Shaping a nanobody against a BolA/IbaG family protein

Our target is a BolA/IbaG family iron-sulfur metabolism protein from Xanthomonadales. The starting binder is a nanobody for which modelling finds no reliable seat on the target. Every structure and effect here comes from a computed assessment of the interface, and none is measured.

Target sequence: MDSSVIHNLIAQGLPDAQVEVRGDDGVHFEALVVSAAFEGKLPLARHRMVYATLGELMGGAIHALSVRALTPVEAAARFQD

Starting nanobody: EVQLVESGGGLVQPGGSLRLSCAASGRTDSIYLVGWFRQAPGQEREFVALIFMSNGGTDYSDSAKGRFTISRDNAKNTVYLQMNSLKPEDTGVYFCAAQDRYDWDAAYWGQGTQVTVSS

A model of the two together, with the target as the first chain:
Amino acid sequence: MDSSVIHNLIAQGLPDAQVEVRGDDGVHFEALVVSAAFEGKLPLARHRMVYATLGELMGGAIHALSVRALTPVEAAARFQD
Amino acid sequence: EVQLVESGGGLVQPGGSLRLSCAASGRTDSIYLVGWFRQAPGQEREFVALIFMSNGGTDYSDSAKGRFTISRDNAKNTVYLQMNSLKPEDTGVYFCAAQDRYDWDAAYWGQGTQVTVSS
């Protein structure tokens, strides 16, 4: 699986999101998703929003995806650390 | 391997305007997010504005909304902060910072530029 496929699906399903996907082995992927739509939502809800963009590929062609789902303020706060 | 240099700071009267620049050099293709932060003496550094390099998406702190605009010129590898309707509480050292798209824990900081708003 090419990480660009995952990137495009997340970006299409969350059009205001900033998305980066990496997966050197083509099997284990990591996604960084930054969106204002995550404001006020717990991590589980944010992860569900991202996984929903992938539809049936989650659990099929995509076996392992870890997600960092951040608001823009949270992404900016990482500069401080 | 990214270097950031701020410029455009100075002394301005309340209600005035300044435009800050953040020029990037080195591995600029690794930058995915650029932010502006500011720090007044005796205070913690605070977020002002950010811009994503991939699609130009922006966000602002509550204090910046409506007065400040972050923008970019990709051909010059430069990010700008247009500051209008400046107030004395905007006084501080303004820093630009960038996050690496390949190492999500790596950040690069400029040296800062002083902005002073005083009557």

Residues are numbered sequentially along each chain, with no antibody numbering scheme. Each variant is built on the best design so far and compared with it.

If we adopt G57K, in the binder's CDR2, is it worth keeping? Not especially; predicted binding barely changes. With either glycine or the long, positive lysine, the nanobody's placement remains uncertain, so there are no contacts to interpret. We stay with the start.

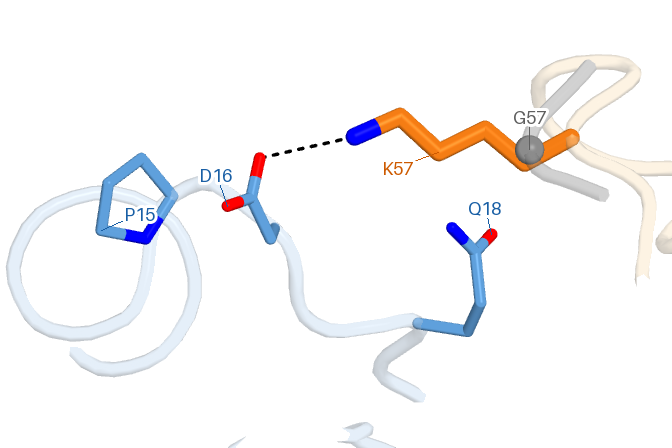
G57K near target P15, D16 and Q18, with the old side chain gray, the new one orange and target residues blue, as in all close-ups. Throughout, dashed lines are the polar contacts of just the one model drawn; the text follows the consensus of the predictions, so the two can differ.

Suppose we leave A107V, in CDR3, off the panel. Do we miss a better binder? Yes; it is predicted to bind better, so we keep it. The nanobody now has a credible pose, with valine resting against the target's helical F79. Its extra methyl groups probably give that aromatic ring a better hydrophobic partner than alanine can.

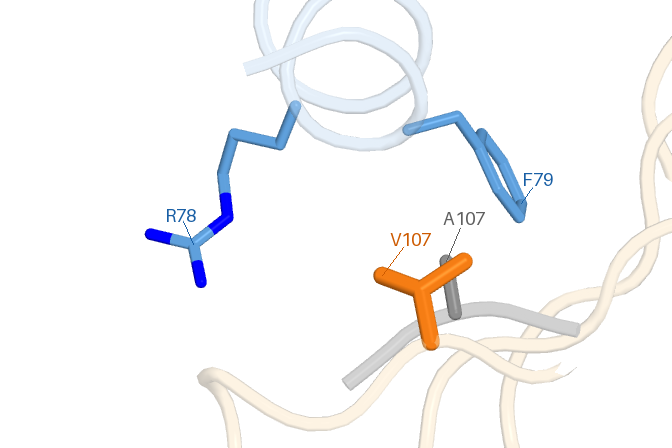
A107V with target R78 and F79.

How would you describe the effect of S54R, in CDR2? Favourable: predicted binding improves, and the mutation stays. Serine donates or accepts a hydrogen bond with target Q18. Arginine instead lies along target H7, hydrogen-bonds to the V19 backbone and forms a salt bridge with E20. Its length and positive charge seem well suited to this acidic spot on the strand.

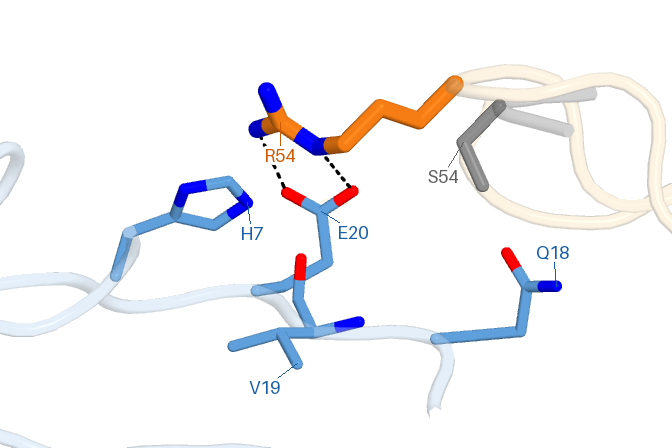
S54R with target H7, Q18, V19 and E20.

What is your call on Q99E, in CDR3: keep, cut or indifferent? Cut; predicted binding worsens sharply. Glutamine hydrogen-bonds to the backbone of target A75 and leans on F79, whereas with glutamate the pose becomes unreliable. The shapes are similar, but glutamate cannot donate that bond, and burying its charge beside a phenyl ring is probably costly.

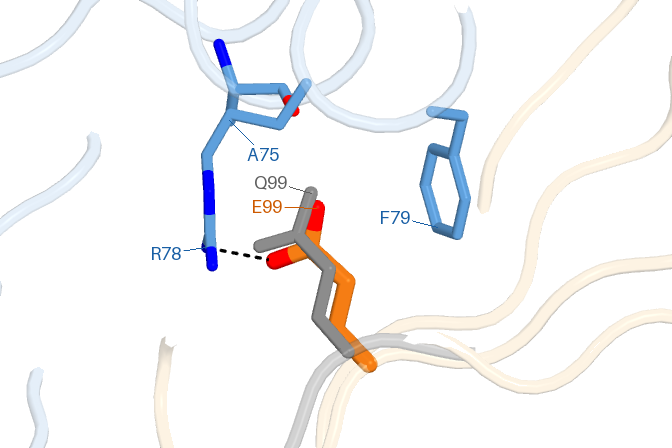
Q99E with target A75, R78 and F79.

Would you keep the A97P variant or drop it? It makes little difference to predicted binding. At the base of CDR3, alanine and proline both touch target F79, and the more rigid residue brings no evident advantage. Alanine remains.

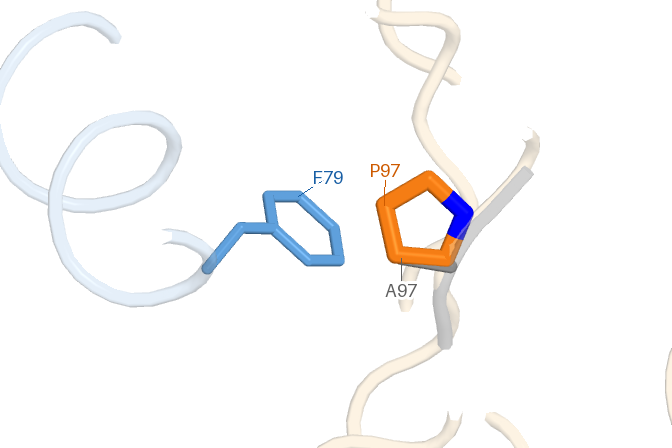
A97P with target F79.

Is G35L, in CDR1, worth adopting? No, predicted binding declines steeply. Glycine only grazes target F79, and with leucine the model no longer places the nanobody reliably. What looks like a gap to fill may be clearance that the target's helix or neighbouring binder side chains need.

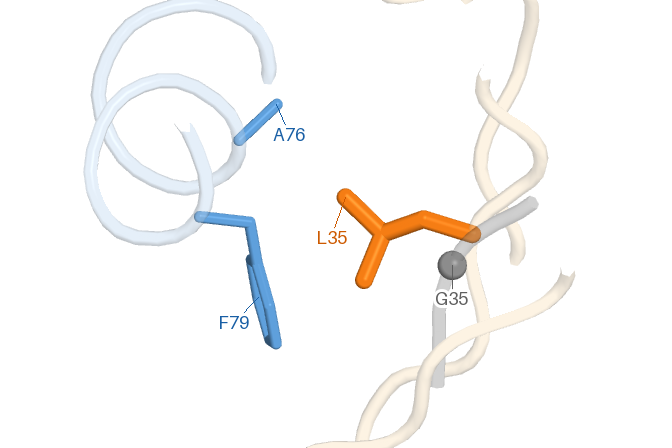
G35L with target A76 and F79.

If we skip F52W, in CDR2, do we pass up a better binder? Yes; it is expected to bind better and is carried forward. Phenylalanine covers target Q18 and V34, and the larger tryptophan also reaches A75, plausibly helping by spanning strand and helix. Elsewhere, binder L50 meets F79 and binder R54 gains a hydrogen bond to H7, although binder Q99 loses its bond to the A75 backbone.

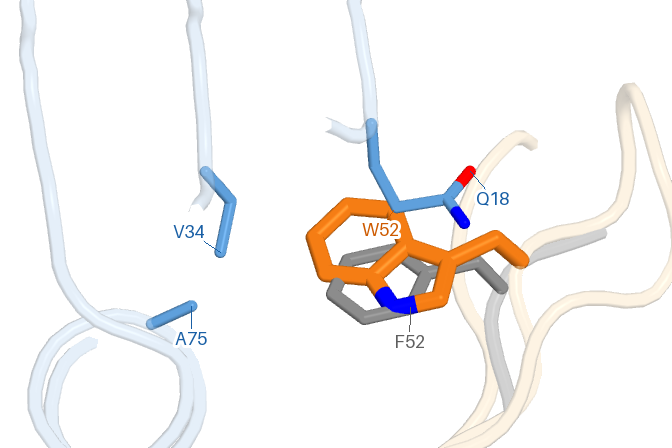
F52W with target Q18, V34 and A75.

What does R54D do to binding? It is strongly unfavourable in the prediction. Arginine's contacts with target H7 and its salt bridge with E20 give way to a negative charge close to E20, which probably repels it. Binder F47, L50 and D59 also lose contacts with target A76, F79 and P72, respectively. New contacts from binder Q99 to A75 and R78, and from binder R101 to E20, do not compensate.

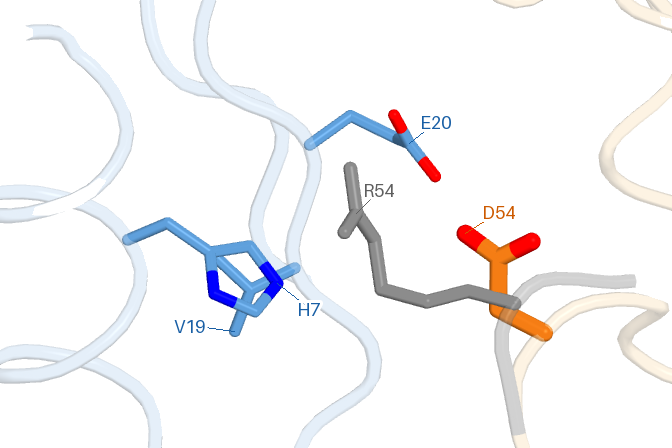
R54D with target H7, V19 and E20.

Keep, cut or indifferent on A98V, in CDR3? Indifferent; computed binding is flat, and alanine stays. Both residues merely brush target F79, so the extra hydrophobic bulk apparently finds nothing more to cover.

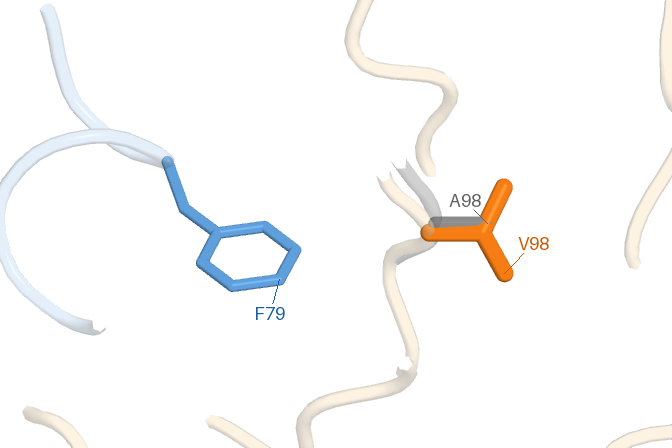
A98V with target F79.

Would you keep or drop Y32F, in CDR1? Keep it; predicted binding improves. Both rings sit against target E20 and L32, so the contacts do not explain the gain. One possibility is that removing the hydroxyl avoids burying a polar group without a good partner.

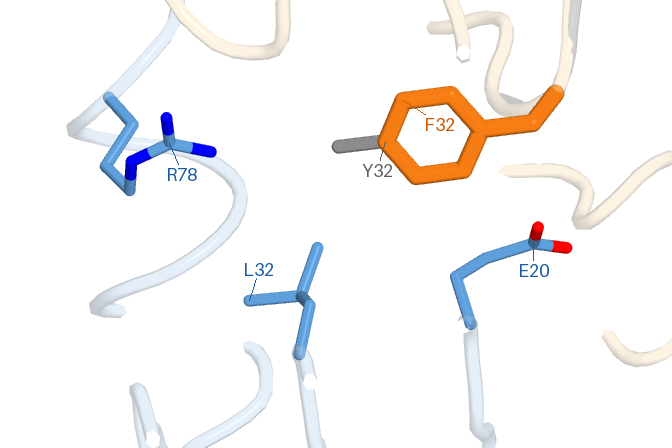
Y32F with target E20, L32 and R78.

Would adopting G35Q pay off? No, modelled binding falls a long way. Glycine's light touch on target F79 again gives way to an uncertain pose. Since polar glutamine fares as badly as greasy leucine, size is the likely problem.

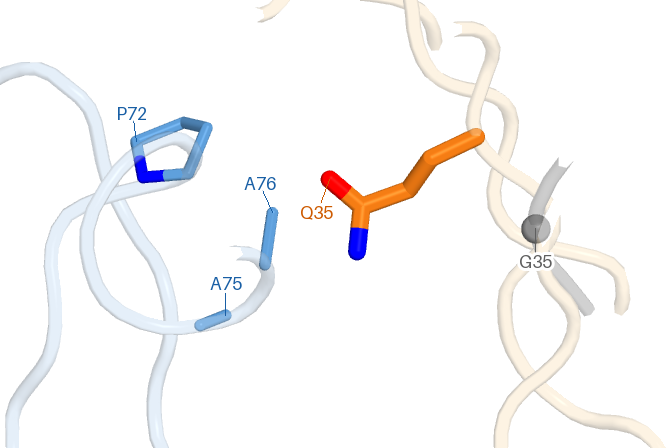
G35Q with target P72, A75 and A76.

Say we set aside R101N, in CDR3. Are we overlooking a better binder? Yes; it is predicted to bind better, and we take it forward. Arginine only skims target E20 and R22. Asparagine hydrogen-bonds to E20, and a backbone hydrogen bond forms with R22, while binder Q99 gives up one to target R78. A short, neutral side chain may fit more neatly between these opposite charges.

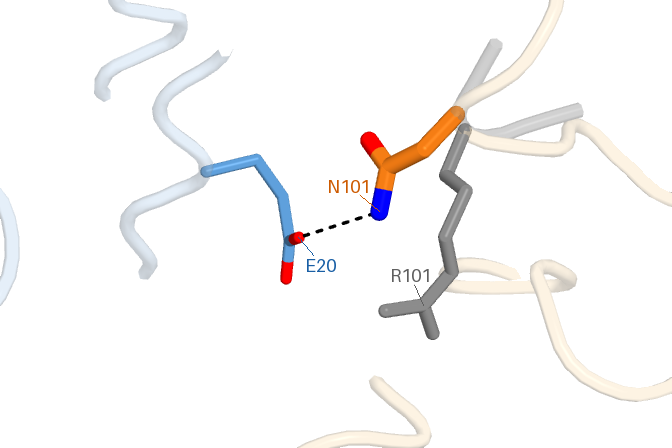
R101N with target E20.

How would you characterise W104S, in CDR3? Very unfavourable: predicted binding suffers badly. Tryptophan spreads across target E20, R22, E30, A31, L32 and R68, and serine retains only the backbone hydrogen bond to R78. Binder R45, F47 and L50 also lose contacts with target Q80, A76 and F79, though binder Q99 gains some with A75 and R78. The broad indole ring appears to anchor the loop on the sheet.

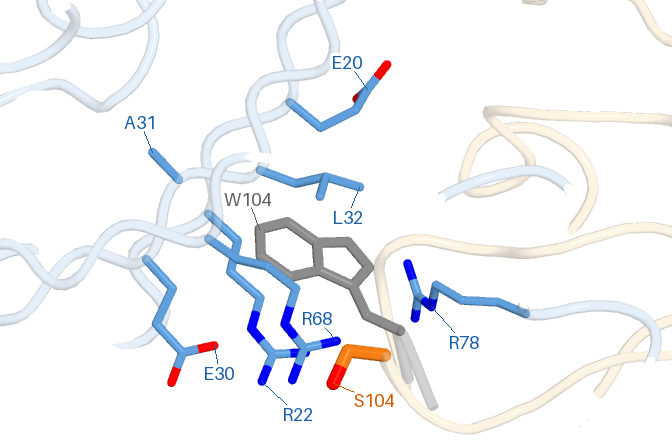
W104S with target E20, R22, E30, A31, L32, R68 and R78.

Your call on D103W, also in CDR3? Cut; expected binding is far worse. Aspartate and tryptophan both make only glancing contact with target R22, which explains little. Farther away, binder F47, L50 and D59 lose their contacts with the target's helix, while binder Q99 gains bonds to A75 and R78. Perhaps aspartate supports the loop's shape, or its charge suits the nearby arginine.

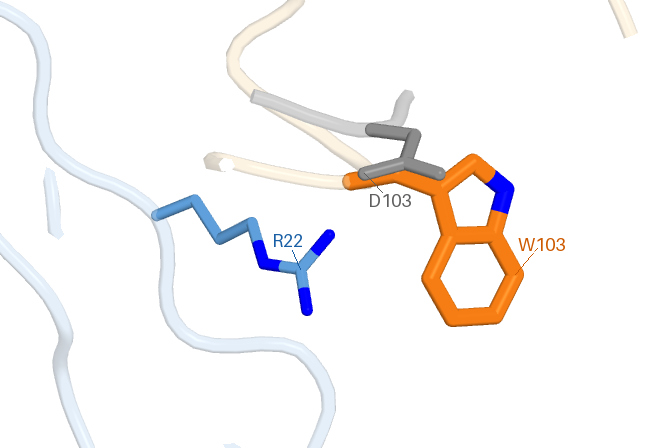
D103W with target R22.

Does the Q99N variant stay or go? It goes; predicted binding drops. Like glutamine, asparagine touches target F79, and it adds a hydrogen bond to R78. However, binder D105 loses its salt bridge with that same arginine, so the shorter amide may be trading a more valuable interaction for a lesser one.

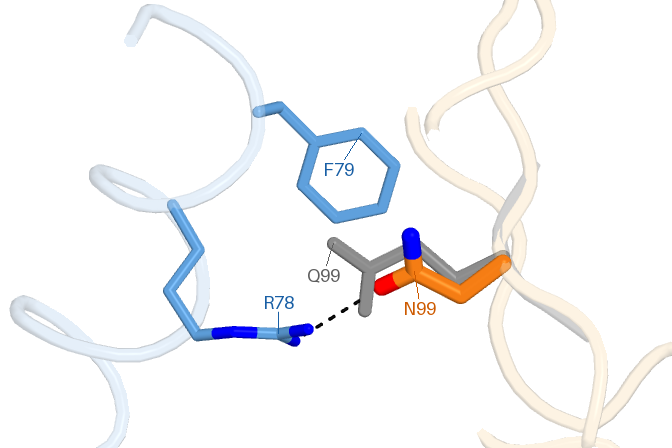
Q99N with target R78 and F79.

If we adopt R54Y, is it worth keeping? No, predicted binding declines greatly. Tyrosine still lies against target H7, but arginine's hydrogen bond to it and the salt bridge with E20 disappear. Taken with serine and aspartate, this suggests that the position needs positive charge and reach, and that bulk alone is insufficient.

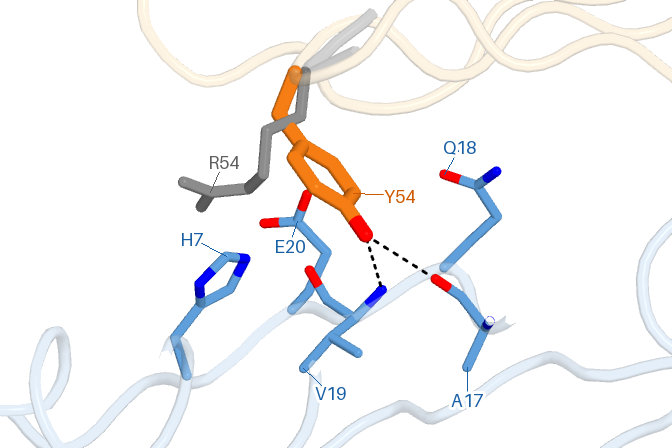
R54Y with target H7, A17, Q18, V19 and E20.

The best design overall carries Y32F/F52W/S54R/R101N/A107V. It has a confidently modelled interface and is predicted to bind far better than the start.

Final nanobody: EVQLVESGGGLVQPGGSLRLSCAASGRTDSIFLVGWFRQAPGQEREFVALIWMRNGGTDYSDSAKGRFTISRDNAKNTVYLQMNSLKPEDTGVYFCAAQDNYDWDAVYWGQGTQVTVSS

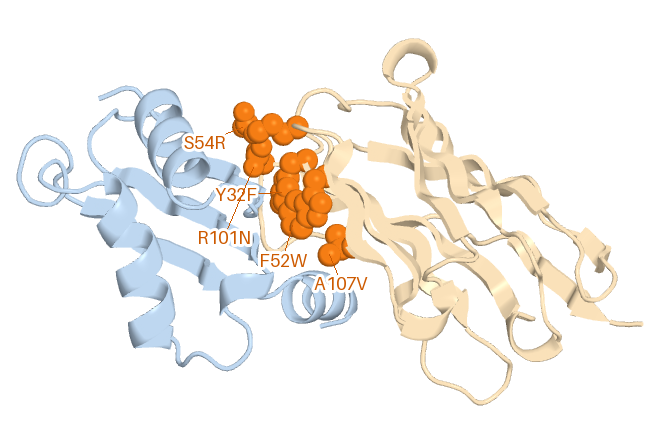
The final complex, with the target pale blue, the binder pale orange and side chains that differ from the start as orange spheres.

So what does this target want? The predictions favor a largely hydrophobic cradle for its helical F79, formed by binder L33, F37, L50, A97, Q99, V107 and W109. Binder F47, D59 and R45 extend that hold to target A76, P72 and Q80, so the framework contributes alongside the loops.

On the target's strands, they favor aromatic rings: binder W104 across the sheet, W52 over Q18 and V34, and F32 against E20 and L32. Polar partners complete the fit. Binder R54 supplies a long, positive side chain for target E20 and H7, N101 a short amide for E20, N55 a hydrogen bond to Q18, and D105 a negative charge for R68 and R78.

The predictions argue against adding bulk at binder G35, shrinking W104, putting tryptophan in place of D103, charging or shortening Q99 as glutamate and asparagine do, and removing the positive charge at R54. Extra size is favored at binder positions 52 and 107, where it meets target surface, but offers little at 97 and 98.